# Editing a minibinder against a Blautia DUF6933 protein

The surface our binder covers is a patchwork of helices and loops on a DUF6933 domain-containing protein from Blautia, mixing hydrophobic side chains with charges of both signs.

The target sequence is: MEIGATKAVQNRLKTTKIEESNGASLVFCWDTHLTKIKGRNVLFIVNASNRYTIAMTDIEPRNWNCYAMYISRVIYGMMQEMGYSEDQIGQYFKMSGDTIVTKTHGKKAVGGINRMVMDTQYFDKKLEKETKYQWELSEYLNRDICKPEGFDAYGYPSELFKLDMERLGIATKRKPVGEILCN

The 67-residue starting minibinder is: MESKREQIMELLKEINPGARHDKLDSLSDEEFLEVVKFGLEYDYEKYKEIIGEPKVKKMIELYKALQ

Predicted starting complex, target first:
Amino acid sequence: MEIGATKAVQNRLKTTKIEESNGASLVFCWDTHLTKIKGRNVLFIVNASNRYTIAMTDIEPRNWNCYAMYISRVIYGMMQEMGYSEDQIGQYFKMSGDTIVTKTHGKKAVGGINRMVMDTQYFDKKLEKETKYQWELSEYLNRDICKPEGFDAYGYPSELFKLDMERLGIATKRKPVGEILCN
Amino acid sequence: MESKREQIMELLKEINPGARHDKLDSLSDEEFLEVVKFGLEYDYEKYKEIIGEPKVKKMIELYKALQ
């Protein structure tokens, strides 16, 4: 798995080596950016293939010092909340290979992060105080239309992530209801 | 509703009032139909839950007429 770090994230990483990309498939690449949203530091974790976004607050110093492990645990927890089994999550991480921290995965990936940051301005609720994982903000961002690098057509990141899990052979391919309706 | 695209837009606004509807308005007709097709194919059950099956069937009719 490749965890891309923007300059803002790199400035928080003190002991983490920034490695060269191994050319991992985009579905195993997550680019990360830190910026202030509504007066709080928010870490955006964005998949390079499907633009699935996780928004985290209150990142502790120990998590910055073990960044690769922290991001991996956050993604694992997200996949559990989406209803994936331990076997499905295990397959995803096995296919992703060794976890390294790299620079971001190109102009389109950075553009995707910037889009998600800008879209946060339209989220009309306060950030959650009781949780670090900003589930409501993340769900809002993941239900907006995009055309990310891993796909040739518009979709929502929440459903495009599921399509990537199907394309990897980890989840059973769904039969689209529109296929029936168009017939 | 005047146009079929505008009628679909009103249904999409009922489904997700908080979404960036300005993004949808900026799309070409072809791109707009891609988005509608995606929602009908992969989010059908949520659409039906929020606006009811009669309105989802209307959206399908409007979609097919615009193809």

Every structure and outcome here is computed, and none has been confirmed by experiment. Each trial edits the binder and is compared with the parent, the best design so far.

## A19Q/K46R

Binder Ala19, in a loop, has no steady target contact, while Lys46, in helix 3, sits near the like-charged target Arg143. Is A19Q/K46R predicted to bind more tightly or more loosely than the parent?

More tightly, and it becomes the parent. Gln19 hydrogen-bonds to the backbone of target Tyr140 and rests against Tyr140 and Arg143. Arg46 also lies against Arg143, as arginines can despite their charge. Either edit could be responsible.

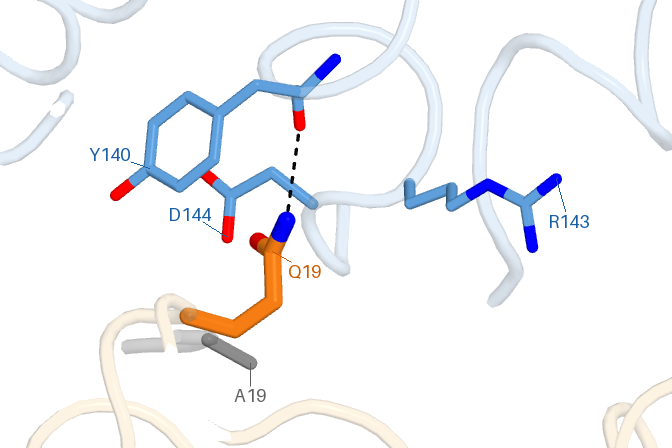
A19Q is shown near target Tyr140, Arg143 and Asp144, with the old side chain gray, the new one orange and target residues blue. Throughout, dashed lines are the polar contacts of just the one model drawn; the text goes by what most predictions agree on, which may be fewer bonds.

## E45D

Binder Glu45, in helix 3, makes no consistent contact with the target. Is predicted binding lost with E45D?

No, it is preserved, and the parent stays. Asp45 finds no partner either, so shortening this acid probably matters little here.

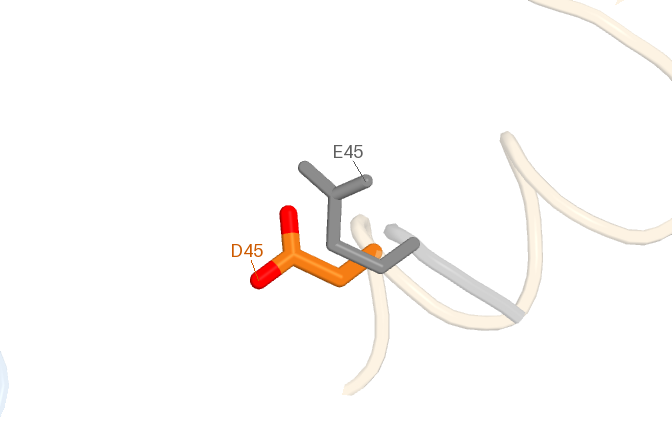
E45D is shown with no target residue close enough to draw.

## E34F

Binder Glu34, in helix 3, touches target Ala153 and hydrogen-bonds to the backbone of Tyr154. Is E34F a stronger predicted binder than the parent?

No, far weaker. Phe34 only grazes Ala153 and cannot make that hydrogen bond. Binder Phe38 also loses several contacts, suggesting that the new ring disturbs how the helix sits.

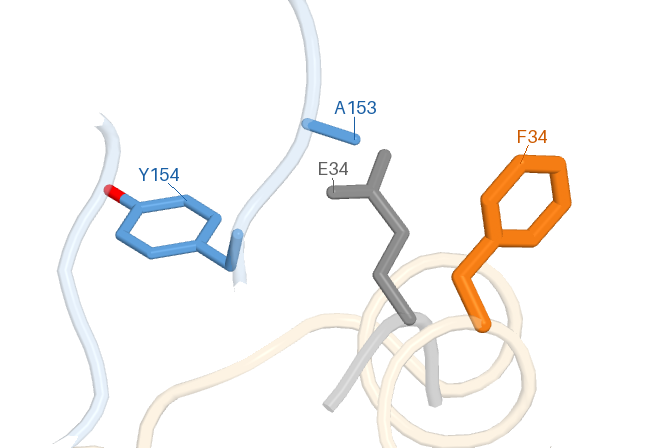
E34F appears beside target Ala153 and Tyr154.

## F38I

Binder Phe38, in helix 3, spreads across target Gly155, Tyr156, Glu159, Leu160 and Leu163. What does F38I do to predicted binding?

It enhances it, giving us a new parent. Ile38 keeps only the two leucines, but binder Val35 now reaches target Tyr156, and the backbone of binder Gly39 hydrogen-bonds to target Glu159. A smaller side chain may let the helix settle better, although Glu34 gives up its hydrogen bond.

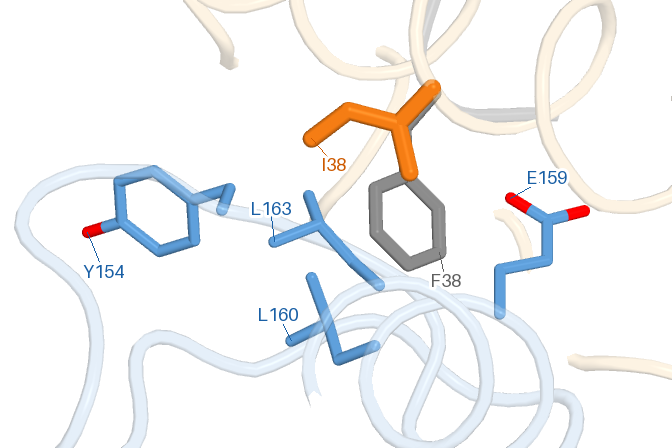
F38I is shown with target Tyr154, Glu159, Leu160 and Leu163, the old binder laid onto the new pose.

## K23V/I38M

Binder Lys23, in helix 2, lies against target Ile145 and Tyr154, and Ile38 against Leu160 and Leu163. Should we expect tighter or looser binding from K23V/I38M?

Looser, in the model. Val23 keeps both partners, while Met38 holds only Leu160. Flexible methionine may fit less well than branched isoleucine, but the edits are not separated.

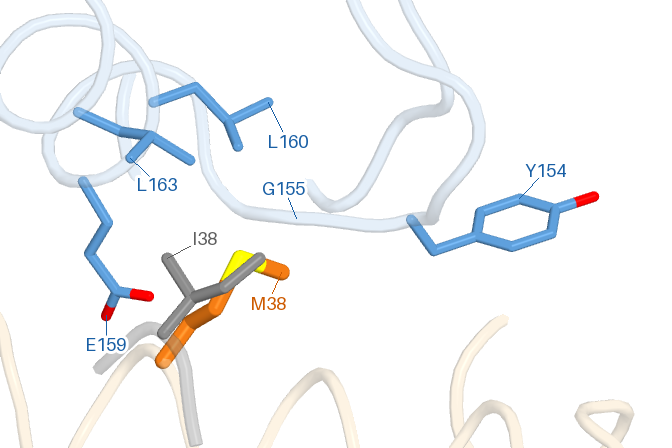
I38M is drawn among target Tyr154, Gly155, Glu159, Leu160 and Leu163.

## R20F/K64E

Binder Arg20, in a loop, rests on target Tyr122, and Lys64, in helix 4, just brushes target Ile180. Does R20F/K64E cost predicted binding?

Yes, it declines. Neither newcomer makes more than glancing contact, and binder Gln19 loses its hydrogen bond to target Tyr140. A disturbed loop is one possible cause.

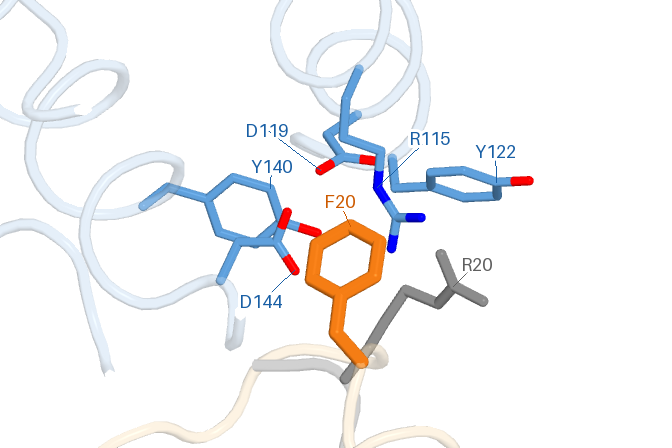
R20F is shown with target Arg115, Asp119, Tyr122, Tyr140 and Asp144.

## E41Y

Binder Glu41, in helix 3, forms a salt bridge with target Lys173 and touches Val177 and Leu181. Is E41Y predicted to be stronger than the parent?

No, weaker. Tyr41 hydrogen-bonds to the backbone of target Arg174 and meets Pro176, which apparently does not repay the lost charge pair.

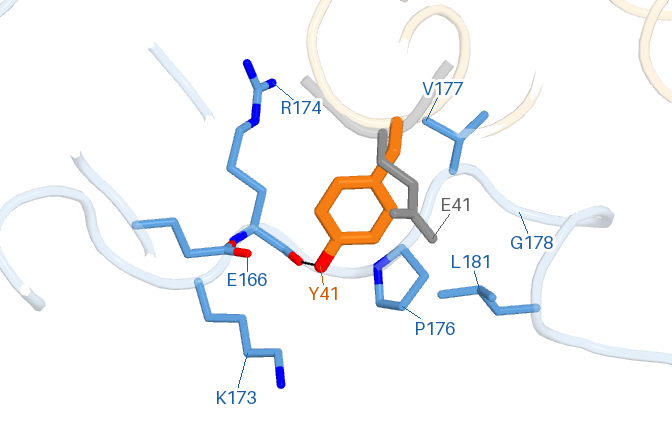
E41Y appears with nearby target residues, including Lys173, Arg174, Pro176 and Val177.

## L27R

Binder Leu27, in a loop, nestles against target Ile145 and Tyr154. What is the predicted consequence of L27R?

Greatly reduced binding. The variant cannot be placed reliably on the target, so its contacts are unknown. A long, charged side chain plausibly suits this hydrophobic patch poorly.

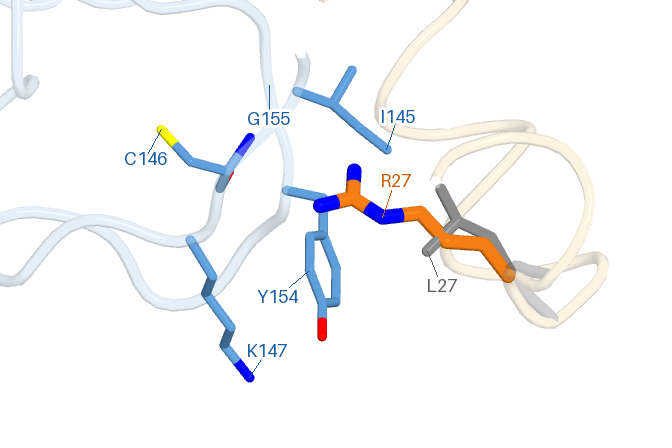
L27R, laid onto the earlier design's pose, is shown near target Ile145, Lys147 and Tyr154.

## L27Y

The parent still has Leu27 against target Ile145 and Tyr154. Is L27Y modelled as tighter or looser?

Much looser, again without a trustworthy pose. Arginine and tyrosine are both larger and more polar than leucine, so the site may need a compact hydrophobic residue.

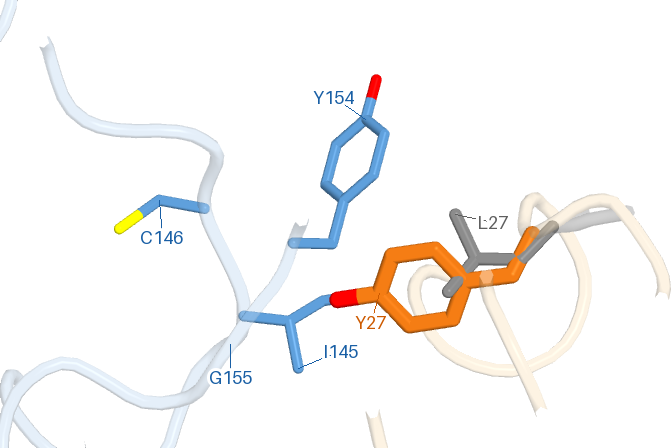
L27Y, laid onto the earlier design's pose, is shown near target Ile145 and Tyr154.

## D43N

Binder Asp43, in helix 3, forms salt bridges with target Arg143 and Lys162 while lying against the like-charged Glu159. Is predicted binding lost with D43N?

Yes, it falls. Asn43 hydrogen-bonds to Glu159 and Lys162. With a nearly unchanged shape, this suggests that the salt bridges outweigh the nearby repulsion.

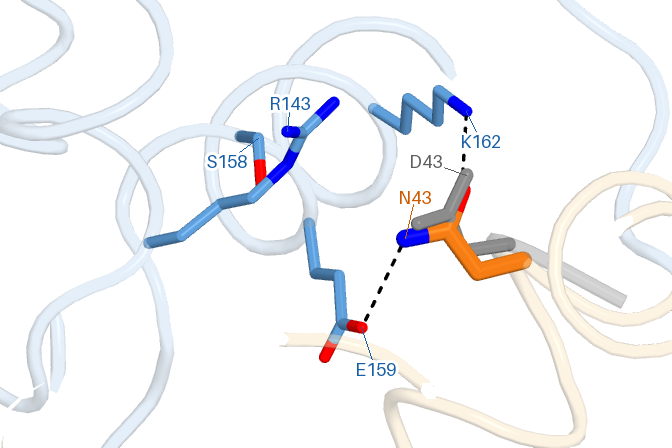
D43N is drawn with target Arg143, Ser158, Glu159 and Lys162.

## Y42L

Binder Tyr42, in helix 3, contacts target Lys162, Leu163 and Lys173 and hydrogen-bonds to Glu166. Is Y42L a stronger predicted binder?

No, about equivalent, so Tyr42 stays. Leu42 keeps Lys162 and Leu163 and adds Arg174. The hydrogen bond seems dispensable, though new contacts from binder helix 4 may offset its loss.

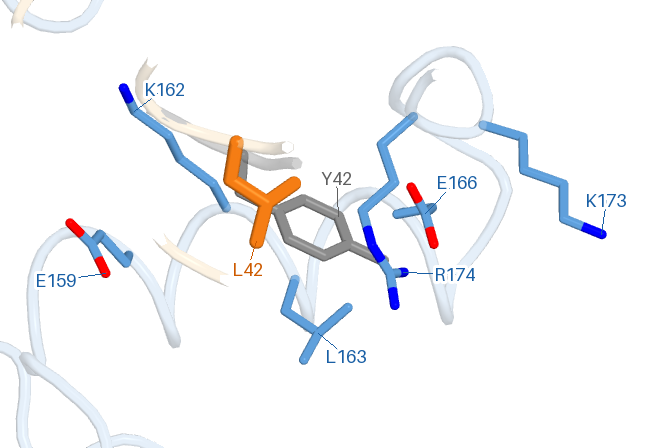
Y42L appears among target residues including Lys162, Leu163, Glu166 and Arg174.

## R46Q

Binder Arg46 lies against target Arg143, positive beside positive. How does R46Q affect predicted binding?

It reduces it sharply. Gln46 leaves Arg143 and only skims target Lys162. The contact between the arginines seems worth more than relief from their repulsion.

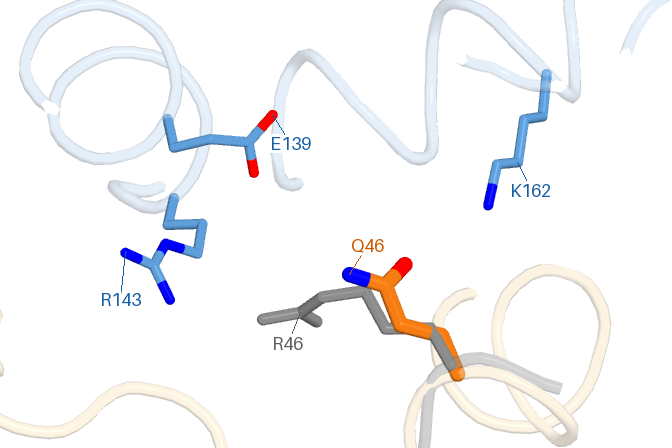
R46Q is shown with target Glu139, Arg143 and Lys162.

## E45D/K48V

In the current parent, binder Glu45 forms a salt bridge with target Arg174, while Lys48, also in helix 3, has no lasting contact. Is E45D/K48V predicted to bind more tightly or more loosely?

More tightly, and it becomes the parent. Asp45 keeps the salt bridge, Val48 stays clear of the target, and binder Lys23 now presses against target Asp144. These contacts do not readily explain the gain. E45D alone was neutral on an earlier parent, so we cannot assign the credit.

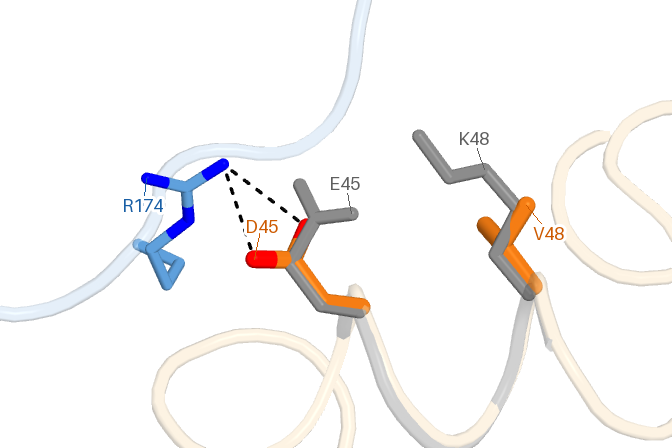
E45D/K48V is shown with target Arg174.

## E41K/R46N

Binder Glu41 pairs with target Lys173 and shares a backbone hydrogen bond with Arg174, while Arg46 leans on target Arg143. Does E41K/R46N lose predicted binding?

Yes, a great deal. Lys41 pairs with target Glu166 instead, Asn46 hardly reaches Arg143, and binder Lys23 loses its salt bridge to target Asp144. Both positions suffered when edited singly, so both may contribute.

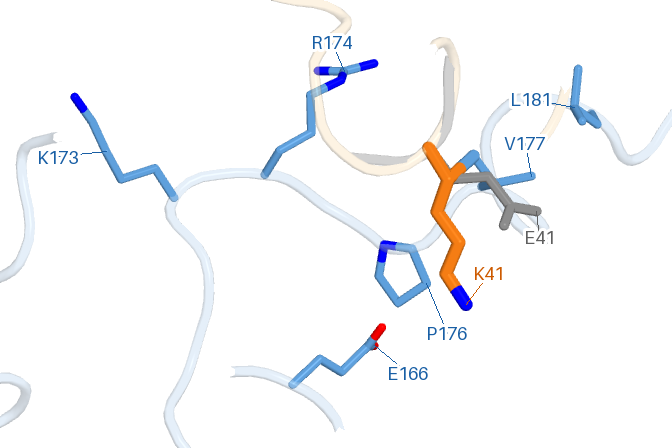
E41K is drawn near target residues including Glu166, Lys173, Arg174 and Val177.

## Y42R/R46K

Binder Tyr42 spans target Lys162, Leu163, Glu166 and Lys173, and Arg46 still meets Arg143. Is Y42R/R46K expected to bind more strongly than the parent?

No, more weakly. Arg42 forms a salt bridge with Glu166 but leaves Leu163 and sits near the positive Lys173. Lys46 trades Arg143 for a salt bridge with target Glu139. The new charge pairs apparently cannot replace the lost packing.

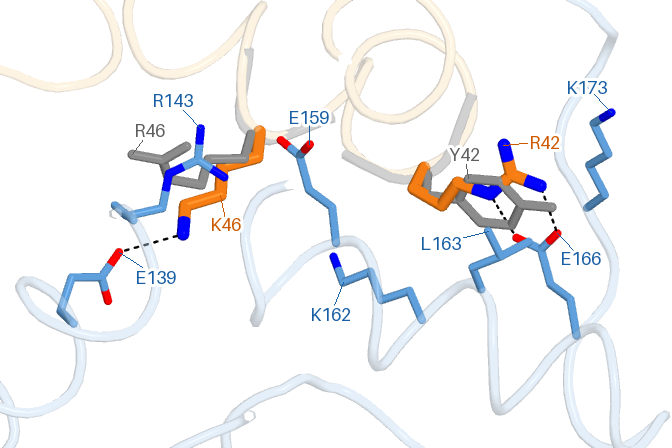
Y42R/R46K appears with target residues including Glu139, Arg143, Leu163, Glu166 and Lys173.

## N16V/R46Y

Binder Asn16, in a loop, and Arg46 both touch target Arg143. What does the model make of N16V/R46Y?

Predicted binding drops steeply, and no reliable pose emerges. Changing two partners of Arg143 together may undo this region, but we cannot apportion the effect.

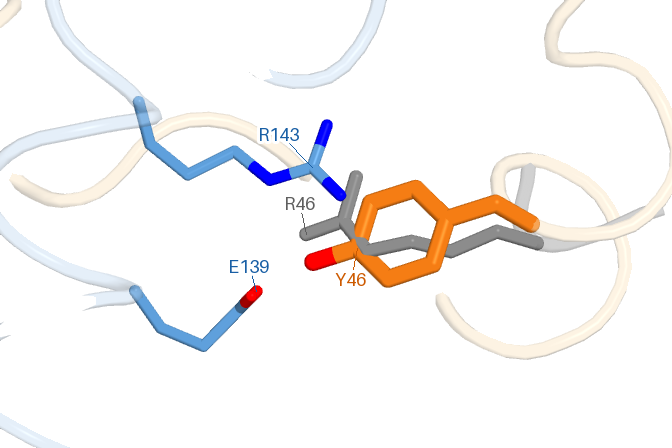
R46Y, laid onto the earlier design's pose, is shown with target Glu139 and Arg143.

## R20W/K64F

Binder Arg20 rests on target Tyr122, and Lys64 now hydrogen-bonds to the backbone of target Ile180. Is R20W/K64F a tighter or looser predicted binder?

Looser. Phe64 gains contact with target Val177, Gly178 and Leu181, but Trp20 finds no steady partner, and binder Lys23 loses its salt bridge to target Asp144. The losses seem to outweigh the added hydrophobic contact.

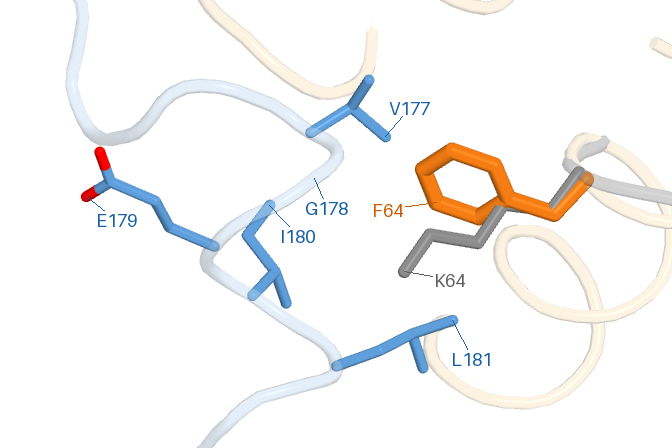
K64F is drawn beside the target stretch from Val177 to Leu181.

## R20M

Binder Arg20 remains against target Tyr122. Is predicted binding lost with R20M?

Yes, it declines. Met20 holds no contact, and binder Lys23 and Leu27 lose packing against target Asp144 and Ile145, respectively. All three replacements at position 20 leave Tyr122, suggesting that arginine helps seat this loop, though only this trial isolates the position.

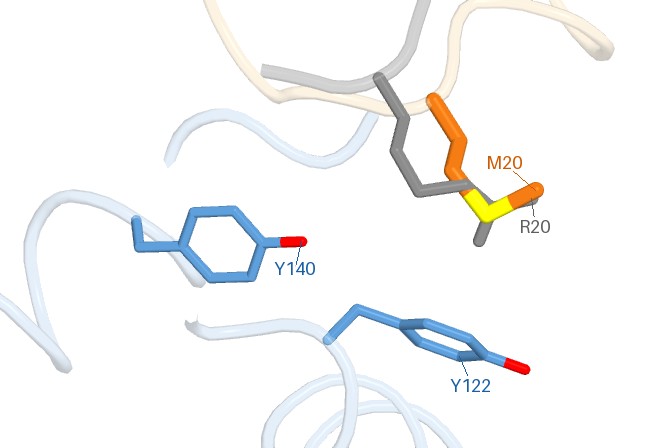
R20M is shown with target Tyr122 and Tyr140.

## What this target wants from a binder

The best design carries A19Q/F38I/E45D/K46R/K48V. It is predicted to bind far better than the start, with a confidently modelled interface.

Its sequence is: MESKREQIMELLKEINPGQRHDKLDSLSDEEFLEVVKIGLEYDYDRYVEIIGEPKVKKMIELYKALQ

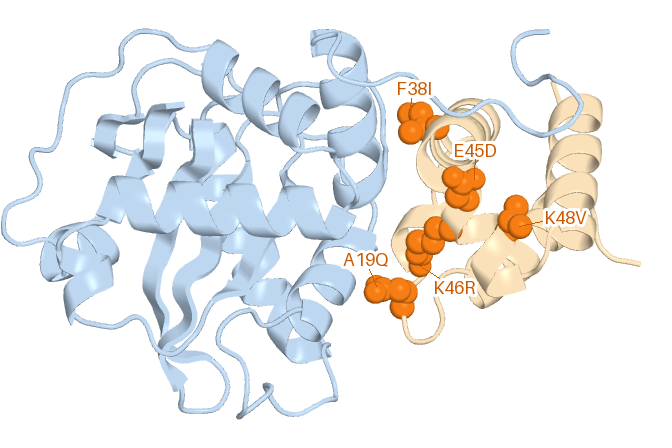
The whole final complex shows the target in pale blue and the binder in pale orange, with side chains that differ from the start as orange spheres.

The predictions favor compact hydrophobic residues at two sites: binder Leu27 against target Ile145 and Tyr154, and binder Ile38 against target Leu160 and Leu163. Binder position 42 accepts tyrosine or leucine, both of which reach target Leu163.

Around these, they favor acids at binder positions 41 and 43, facing target Lys173 and the Arg143 and Lys162 pair, respectively. Either acid at 45 can pair with target Arg174. Binder Arg20 is favored against target Tyr122. Target Arg143 is best served by binder Arg46, alongside Asn16 and Gln19, although those two are never tested alone.

The predictions argue against larger, more polar residues at binder position 27, phenylalanine at 34, removing the charge at 41 or 43, and hydrophobic replacements at 20. They also warn against dropping Arg46 merely because it faces another positive charge.